The starting design is an antibody Fv modelled against a MoaD/ThiS family protein from Alphaproteobacteria.

Target sequence: MLHIRYFASLRDQMGRTEESLETTASTPKALIAELQARDRQAELLGEPFVRIIINDEIAELESPLSPGDTVAFCPPFSGG

Starting design: VH: EVQLVESGGGLVQPGGSLRLSCAASGFTLSDFYIHWVRQAPGKGLEWVASILSGLGFIYYADSVKGRFTISADTSKNTAYLQMNSLRAEDTAVYYCARDDIEYAFGYWGQGTLVTVSS VL: DIQMTQSPSSLSASVGDRVTITCRASQSISDILAWYQQKPGKAPKLLIYSATSLQSGVPSRFSGSRSGTDFTLTISSLQPEDFATYYCQQFYSSPLTFGQGTKVEIK

Structure prediction before any mutation:
């Protein structure tokens, strides 16, 4: 079980603020692929500008995920 | 309905301090970037500071860095701008704003006037 | 820092005129550019985001365009309620910066 949170404009684009997901994904890369397979709105989560935060720490696509983790997605402060 | 209401402006002497508040309603403040933008009398707009309190991201303009502190209180759904070591050039109307989905300020408060004068 | 150079600083026009305001970025900002309208004593109001997209509730006589680092706000048929100051603003990189403003006066 992972807890997923969406911040700023991603809340509006995903149509939700958070969700919980039963998954075997062990990295954000795998998690994003799973979300994209289920929901067309999740395609933007794969964009390189999207920031990934695991348990309040900035993370990368290959960072490890463990059961019970919170994964947040946030656009950067600015568009560039 | 999304609303932002600023308060805490007033007259202060150079070197003094003020704390501005931005009370948010109609949305959870900690989920969005909140910005302070100021406008000196008869002048243009200047970005001051921004916060995404849910993730702890904070940004300052160079002109205020080290003197101003942006913060938020989630239980009050309110952002703050603590202004220390105030100078005459800090005299302005201070607006809080929320950026829109596409990197633009779609929501603004009414502004609060800060006057720094002897 | 990215400078936003706005022109003209002021203009006078008649109701029904086509009005054009320009804004130049000192470097590429992609299309991450907004236009605001501000009336005396009021907060700014968002008109255009992403250089060309019209904000909800804004009259269709307002439009935005981009050519490289040059951005244009056009009012196709000026109305009395369009008396205001207009600002461009880049959201491409920190620090966020605004143009100096264009005051539009109705003859």
């Amino acid at each position: 079980m992972l807890h997923i949170r969406y911040f700023a404009s991603l809340r509006d684009q995903m149509g939700r603020t958070e969700e919980s997901l039963e998954t075997t994904a062990s990295t954000p890369k795998a998690l994003i692929a799973e979300l994209q397979a289920r929901d067309r709105q999740a395609e933007l989560l794969g964009e390189p500008f999207v920031r990934i935060i695991i348990n309040d720490e900035i993370a990368e696509l290959e960072s490890p995920l463990s059961p019970g983790d919170t994964v947040a997605f946030c656009p950067p402060f600015s568009g560039g | 309905e999304v609303q932002l209401v600023e308060s805490g402006g007033g007259l202060v002497q150079p070197g003094g301090s003020l704390r501005l508040s931005c009370a948010a309603s109609g949305f959870t403040l900690s989920d969005f970037y909140i910005h302070w933008v100021r406008q000196a009398p008869g002048k243009g707009l200047e970005w001051v500071a921004s916060i995404l309190s849910g993730l702890g991201f904070i940004y300052y303009a160079d002109s205020v860095k080290g003197r101003f502190t942006i913060s938020a209180d989630t239980s009050k759904n309110t952002a703050y701008l603590q202004m220390n070591s105030l100078r005459a050039e800090d005299t302005a109307v201070y607006y809080c704003a929320r950026d829109d989905i596409e990197y633009a300020f779609g929501y603004w408060g009414q502004g609060t006037l800060v006057t720094v004068s002897s | 820092d990215i400078q936003m150079t706005q022109s003209p600083s002021s203009l006078s026009a008649s109701v029904g005129d086509r009005v054009t305001i320009t804004c130049r970025a000192s470097q590429s900002i992609s299309d991450i550019l907004a236009w605001y309208q501000q009336k005396p004593g009021k907060a700014p109001k968002l008109l255009i985001y992403s250089a060309t997209s019209l904000q909800s509730g804004v009259p269709s006589r307002f439009s935005g365009s981009r050519s490289g680092t040059d951005f244009t706000l056009t009012i196709s048929s000026l109305q009395p309620e369009d008396f205001a100051t207009y600002y461009c603003q880049q959201f491409y990189s920190s620090p966020l910066t605004f143009g100096q403003g264009t005051k539009v006066e109705i003859k």

Numbering is sequential along each chain. Antibody residues are marked VH or VL, and unmarked residues belong to the target. Every structure and every effect on binding described here comes from computation, not experiment.

The Fv gathers around the target's C-terminal tail. Phe77 lies among VH Tyr33, His35, Trp47, Ser50, Tyr59 and Tyr103 and VL Phe91, Ser94 and Leu96, while the CDR-L3 backbone hydrogen-bonds to Ser78, Gly79 and Gly80. CDR-H2 covers a hydrophobic patch formed by the strand residues Phe7, Ile53 and Cys74. CDR-H1 meets Ala8, with VH Asp31 forming salt bridges to Arg5 and Arg11.

## Variant 1: VH F32L

VH Phe32, in CDR-H1, packs against Ala8 and Arg11. As a variant of the starting design, F32L is a stronger predicted binder and becomes the running best.

Leucine keeps the same partners. Elsewhere, VH Asp31 loses its salt bridge to Arg11, VH Tyr33 leaves Ala8 and VH Trp47 leaves Phe77. A smaller hydrophobic side chain may fit more easily, but the contacts do not explain the gain.

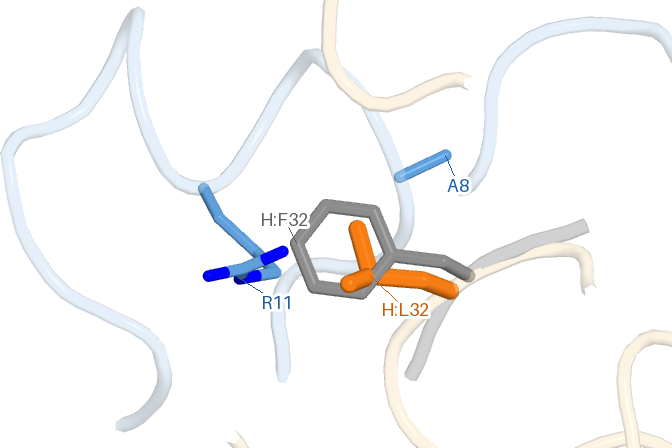
VH F32L beside Ala8 and Arg11, with the old side chain gray, the new one orange and target residues blue. Throughout, dashed lines are the polar contacts of just the one model drawn; some don't hold up in repeat predictions, and the text doesn't count them.

## Variant 2: VH L32K

Lysine replaces the new VH Leu32 against Ala8 and Arg11. The L32K variant is predicted to perform far worse than the running best.

No reliable binding mode emerges. A positive charge probably suits neither the nonpolar Ala8 nor the positively charged Arg11.

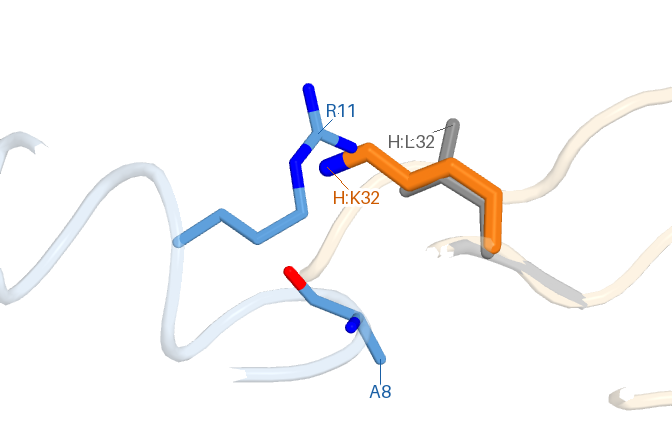
VH L32K near Ala8 and Arg11, overlaid on the earlier design's pose.

## Variant 3: VH Y33K / VL S94L

VH Tyr33, in CDR-H1, packs against Phe77, while VL Ser94, in CDR-L3, now only grazes Phe77 and Ser78. In the model, this form performs far worse than the running best.

The complex cannot be placed with confidence. Burying lysine beside Phe77 could be costly, and leucine could crowd the tail, but the two effects cannot be separated.

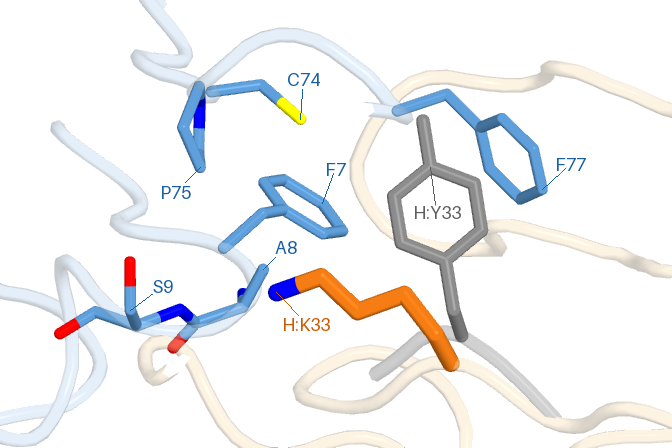
VH Y33K near Ala8, Cys74 and Phe77, superposed on the earlier design's pose.

## Variant 4: VH D31Y

VH Asp31, in CDR-H1, forms a salt bridge with Arg5, packs against Arg11 and shares a backbone hydrogen bond with Ala8. D31Y is a much weaker predicted binder than the running best.

Its pose is uncertain. Tyrosine removes the negative charge and adds bulk at a site flanked by arginines, and either change could hurt.

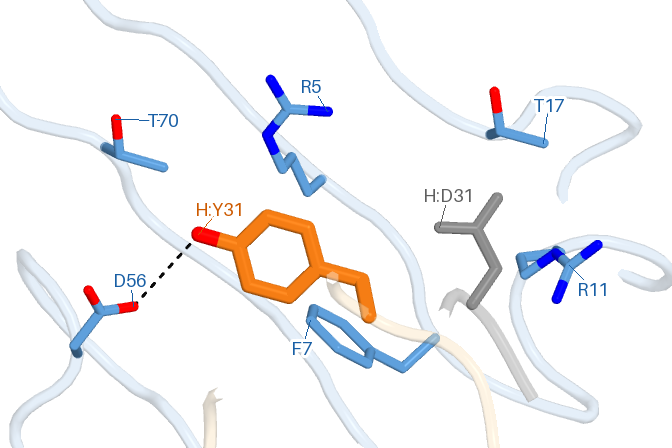
VH D31Y with Arg5, Phe7, Arg11 and Thr17.

## Variant 5: VH Y33M/F57Y

VH Tyr33 rests against Phe77, and VH Phe57, in CDR-H2, against Ile53. The computed performance of this variant falls far below the running best.

No dependable pose is found. Methionine gives up a flat ring beside Phe77, while tyrosine brings a hydroxyl to a hydrophobic contact. Either could be responsible.

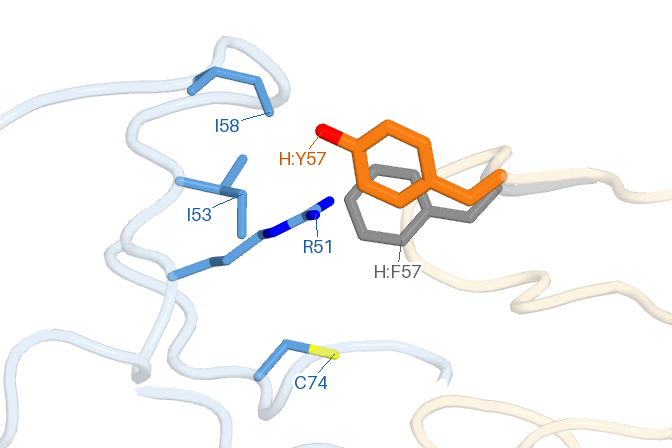
VH F57Y near Arg51, Ile53 and Cys74, set on the earlier design's pose.

## Variant 6: VH Y33L

Here only VH Tyr33, the neighbor of Phe77, changes. The Y33L form is expected to perform far worse than the running best.

The model settles on no clear arrangement. Hydrophobicity alone seems insufficient here, perhaps because branched leucine lacks the reach and flat face of a ring.

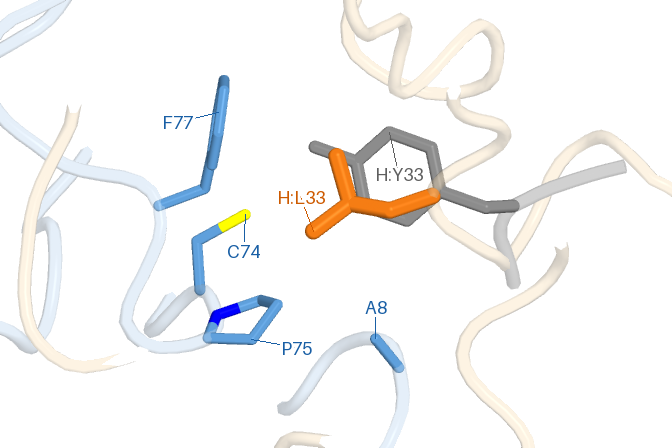
VH Y33L with Ala8, Cys74, Pro75 and Phe77.

## Variant 7: VH D31V/Y103F

VH Asp31 pairs with Arg5 and contacts Ala8 and Arg11. VH Tyr103, in CDR-H3, hydrogen-bonds to the Pro76 backbone and lies along Phe77, Ser78 and Gly79. The double mutant is modelled as a much weaker binder than the running best.

Its placement is unreliable. Valine cannot form the salt bridge and phenylalanine lacks the hydrogen-bonding hydroxyl, so both are suspects.

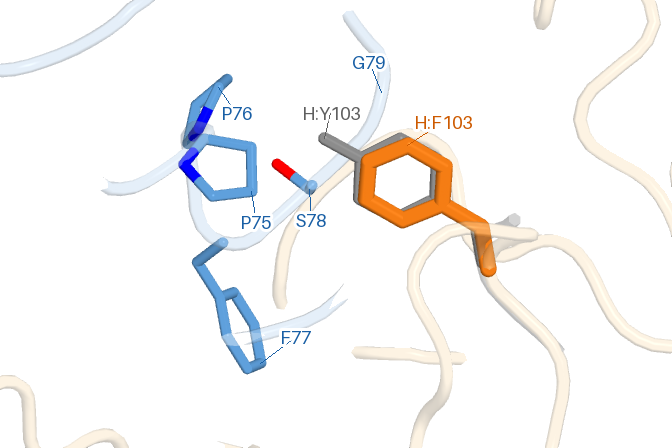
VH Y103F beside the stretch from Pro75 to Gly79, overlaid on the earlier design's pose.

## Variant 8: VH Y33F/E102G

VH Tyr33 packs against Phe77, whereas VH Glu102, in CDR-H3, has no consistent contact with the target. This variant is predicted to fare far worse than the running best.

No convincing complex forms in the model. The lost hydroxyl could matter, or glycine could loosen CDR-H3 right beside VH Tyr103. This pair alone cannot say which.

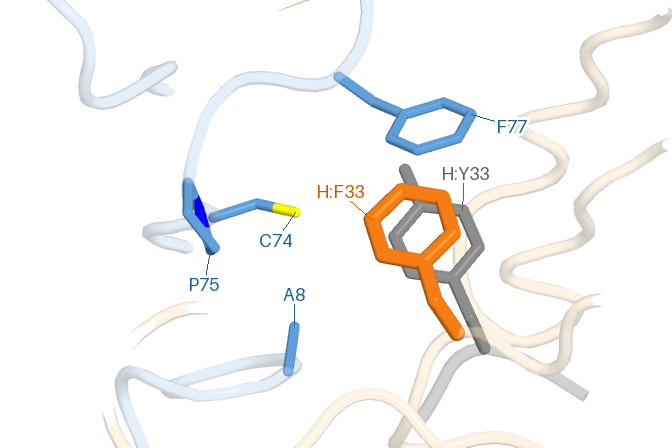
VH Y33F with Ala8, Cys74, Pro75 and Phe77.

## Variant 9: VH Y33F

The mutation of VH Tyr33, against Phe77, now comes alone. The Y33F form performs on a par with the running best in the prediction and is not carried forward.

Phenylalanine still packs against Phe77. VL Ser94 gains contact with Phe77 as VL Phe91 loses it, and VH Phe57 reaches Arg51. The ring appears to matter more than its hydroxyl, which implicates E102G, alone or in combination, in the previous result.

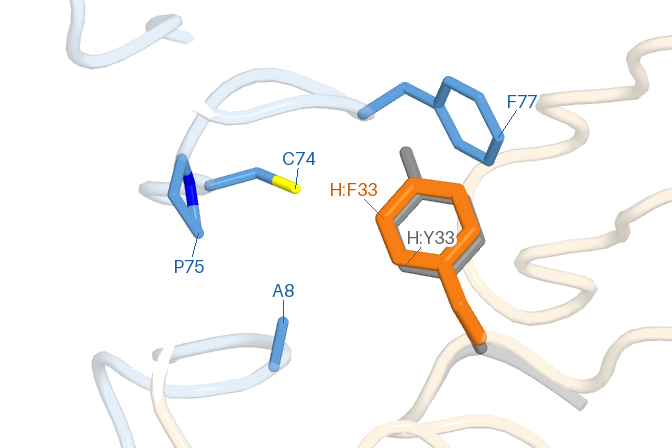
The single mutation VH Y33F beside Ala8, Cys74, Pro75 and Phe77.

## Variant 10: VH D31E/Y33F

VH Asp31 contacts Arg5, Ala8 and Arg11, and VH Tyr33 contacts Phe77. D31E/Y33F is a stronger predicted binder than the running best and takes its place, joining F32L.

VH Glu31 keeps the backbone bond to Ala8, forms its salt bridge with Arg11 instead of Arg5, and packs against Arg11 and Thr17. VH Phe33 touches Ala8 and Cys74 as well as Phe77, and VH Trp47 returns to Phe77. Since Y33F alone changes little, the longer acid probably drives the gain, though it may need the phenylalanine to do so.

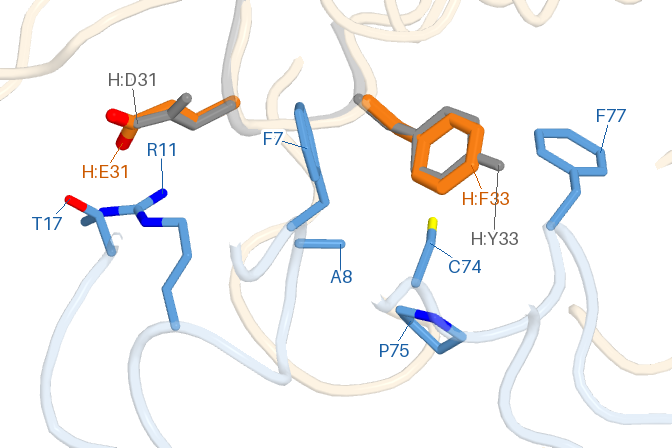
VH D31E/Y33F with Ala8, Arg11, Thr17, Cys74 and Phe77.

## Variant 11: VH F33M/E102N

VH Phe33 sits against Ala8, Cys74 and Phe77, while VH Glu102 just brushes Gln13. This variant's computed performance is far worse than that of the running best.

The pose is unresolved. The result fits a need for a ring at VH position 33, but E102N also alters CDR-H3 and may share the blame.

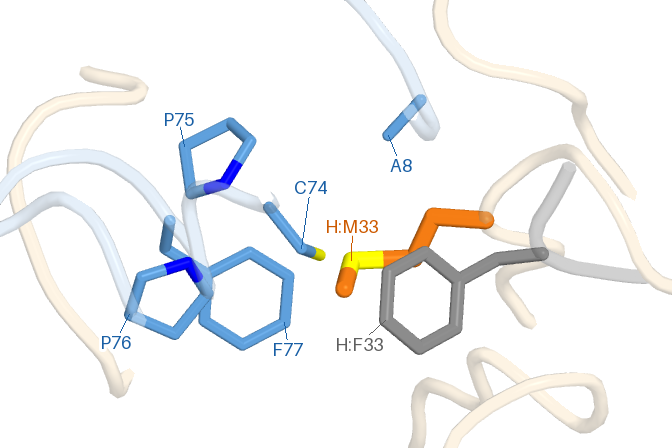
VH F33M with Ala8, Cys74, Pro76 and Phe77.

## Variant 12: VH L55Y

VH Leu55, in CDR-H2, nestles against Phe7, Ile53 and Cys74. The L55Y form is predicted to perform far worse than the running best.

No trustworthy pose remains. Tyrosine is probably too large for this patch, and its hydroxyl may be poorly accommodated there.

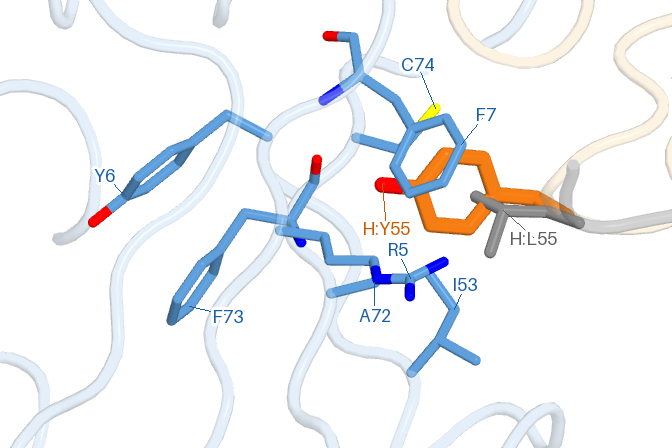
VH L55Y near Phe7, Ile53, Ala72 and Cys74, superposed on the earlier design's pose.

## Variant 13: VL F91H/Y92F

In CDR-L3, VL Phe91 packs against Phe77 and Ser78, and VL Tyr92 against Gly80. Their backbones hydrogen-bond to Ser78, Gly79 and Gly80. F91H/Y92F is modelled as about as effective a binder as the running best, which stays in place.

The backbone bonds all survive. VL His91 keeps Ser78 and trades packing on Phe77 for a hydrogen bond to its backbone, while VL Phe92 packs against Gly79 and Gly80. This grip seems to rely largely on the main chain, leaving some freedom in the choice of ring.

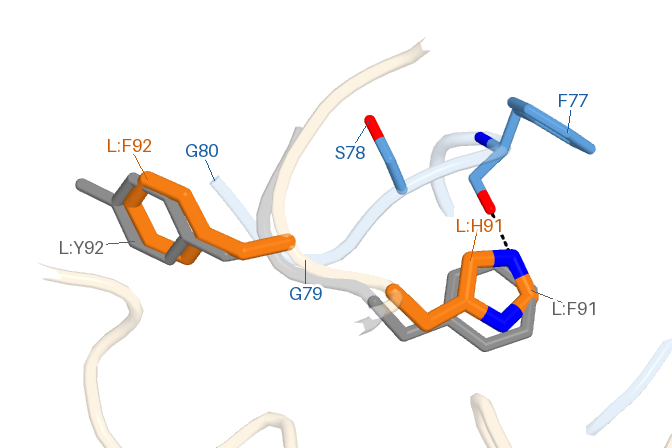
VL F91H/Y92F along Phe77, Ser78, Gly79 and Gly80.

## Variant 14: VH Y103R

VH Tyr103 bonds to the Pro76 backbone and lines the tail from Phe77 to Gly79. The Y103R variant is expected to perform worse than the running best.

Arginine makes no lasting contact with the target, and a new contact between VH Phe57 and Cys74 does not make up for it. The flexible, charged side chain apparently cannot replace a ring that holds a hydroxyl in position.

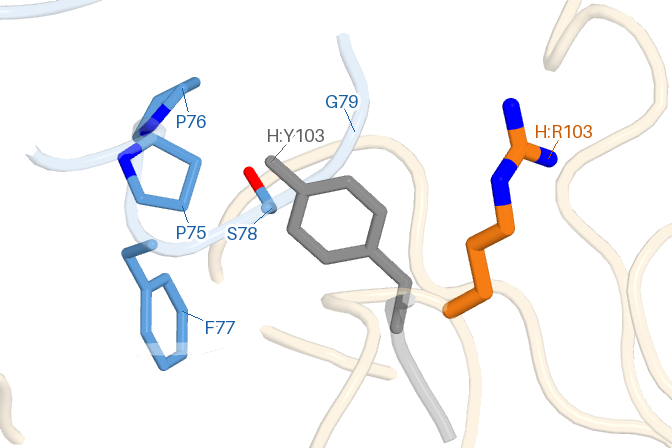
VH Y103R beside Pro76, Phe77, Ser78 and Gly79.

## Variant 15: VH E31D/Y103F

VH Glu31 engages Ala8, Arg11 and Thr17, and VH Tyr103 holds the tail from Pro76 to Gly79. In the model, this form performs far worse than the running best.

It has no well-defined pose. It differs only by Y103F from variant 9, which does retain one, so the missing hydroxyl and its bond to Pro76 are the likely main cause.

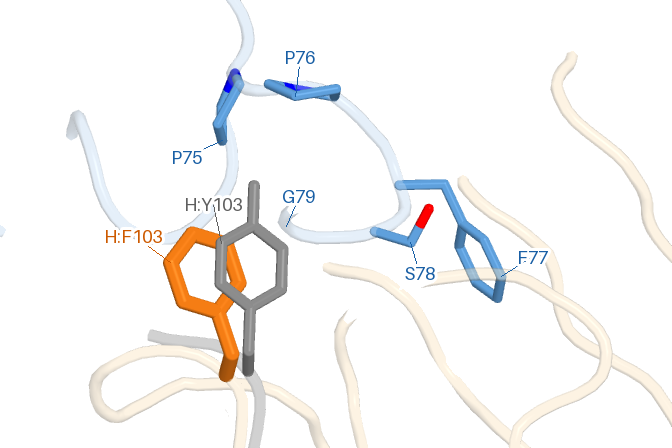
VH Y103F near Pro76, Phe77, Ser78 and Gly79, set on the earlier design's pose.

## Variant 16: VH D100Y / VL F91L

VH Asp100, in CDR-H3, lies near the like-charged Asp12. VL Phe91 packs against Phe77 and Ser78 and shares a backbone bond with Gly79. The pair yields a much weaker predicted binder than the running best.

VH Tyr100 finds no stable partner, and VL Leu91 only skims Ser78 and Gly79. VH Glu102 gains packing and a hydrogen bond with Ser9, but VH Phe33 loses Ala8, VH Phe57 loses Ile53 and VH Tyr103 loses Phe77. Any relief of charge repulsion seems outweighed by this wider loosening, which cannot be assigned to either mutation.

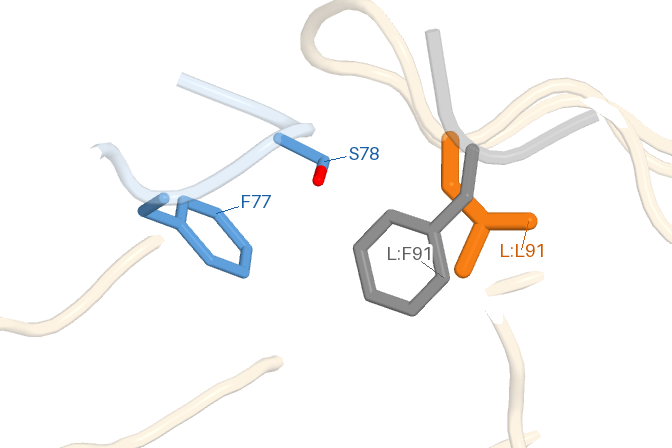
VL F91L with Phe77 and Ser78.

## Variant 17: VH Y103T

Threonine replaces VH Tyr103 along the stretch from Pro76 to Gly79. The Y103T variant is computed to perform far worse than the running best.

Its position on the target is uncertain. Threonine has a hydroxyl but is probably too short to reach Pro76 or cover the tail.

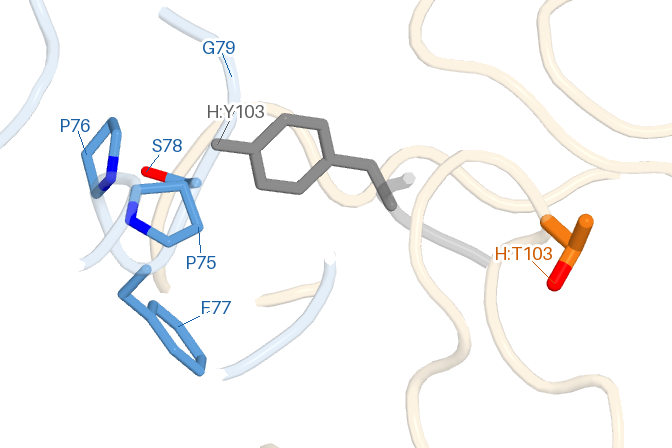
VH Y103T beside the stretch from Pro75 to Gly79, overlaid on the earlier design's pose.

## Variant 18: VH L55V

VH Leu55 again changes at the Phe7, Ile53 and Cys74 patch. The L55V form is predicted to perform far worse than the running best.

No reliable complex results. Valine probably leaves the patch underfilled. Taken with L55Y, this suggests a narrow size preference.

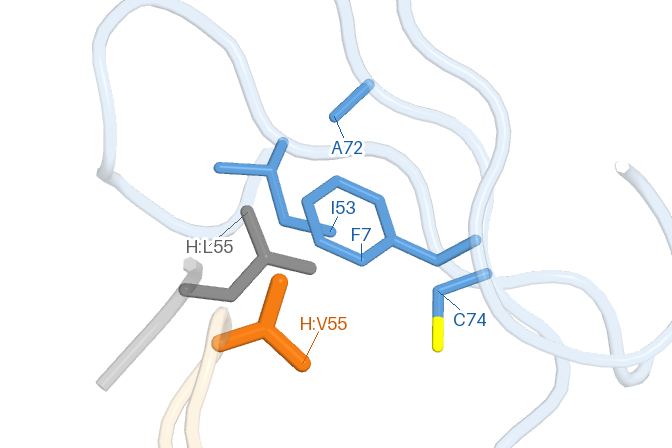
VH L55V with Phe7, Ile53, Ala72 and Cys74.

## The final design

The best design overall is variant 10, carrying VH D31E/F32L/Y33F. It is predicted to bind better than the starting design, and its interface is modelled with confidence.

Final design: VH: EVQLVESGGGLVQPGGSLRLSCAASGFTLSELFIHWVRQAPGKGLEWVASILSGLGFIYYADSVKGRFTISADTSKNTAYLQMNSLRAEDTAVYYCARDDIEYAFGYWGQGTLVTVSS VL: DIQMTQSPSSLSASVGDRVTITCRASQSISDILAWYQQKPGKAPKLLIYSATSLQSGVPSRFSGSRSGTDFTLTISSLQPEDFATYYCQQFYSSPLTFGQGTKVEIK

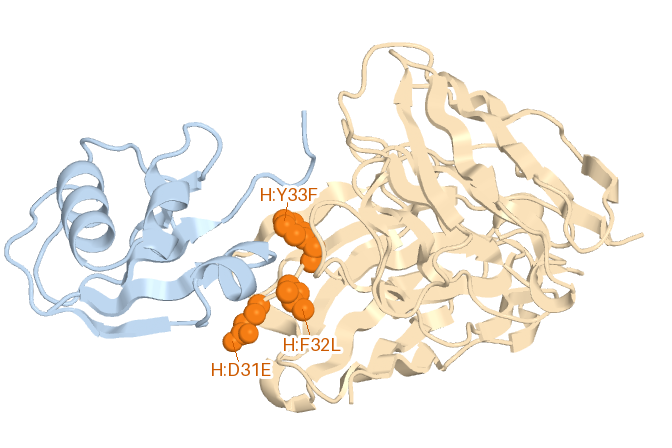
The whole final complex, with the target pale blue, the binder pale orange and the side chains that differ from the start shown as orange spheres.

## What the target wants

The predictions favor a largely aromatic pocket around Phe77 and backbone pairing with the rest of the tail. VH position 33 does best with a ring, either phenylalanine or tyrosine, and VH position 103 with tyrosine, whose ring and hydroxyl both appear necessary. VL positions 91 and 92 accept histidine and phenylalanine together, with their backbone bonds intact.

Beside Ala8 and Arg11, the favored arrangement is an acid at VH position 31, best as glutamate alongside VH Phe33, and leucine at VH position 32. The Phe7, Ile53 and Cys74 patch prefers leucine at VH position 55 to either tyrosine or valine.

The same predictions argue against lysine at VH position 32, losing the acid at VH position 31, and giving up the ring at VH position 33 or the tyrosine at VH position 103. VH Asp100 and Glu102 also call for caution despite their marginal contacts: every variant that changes either fares much worse in the model, although each carries a second mutation.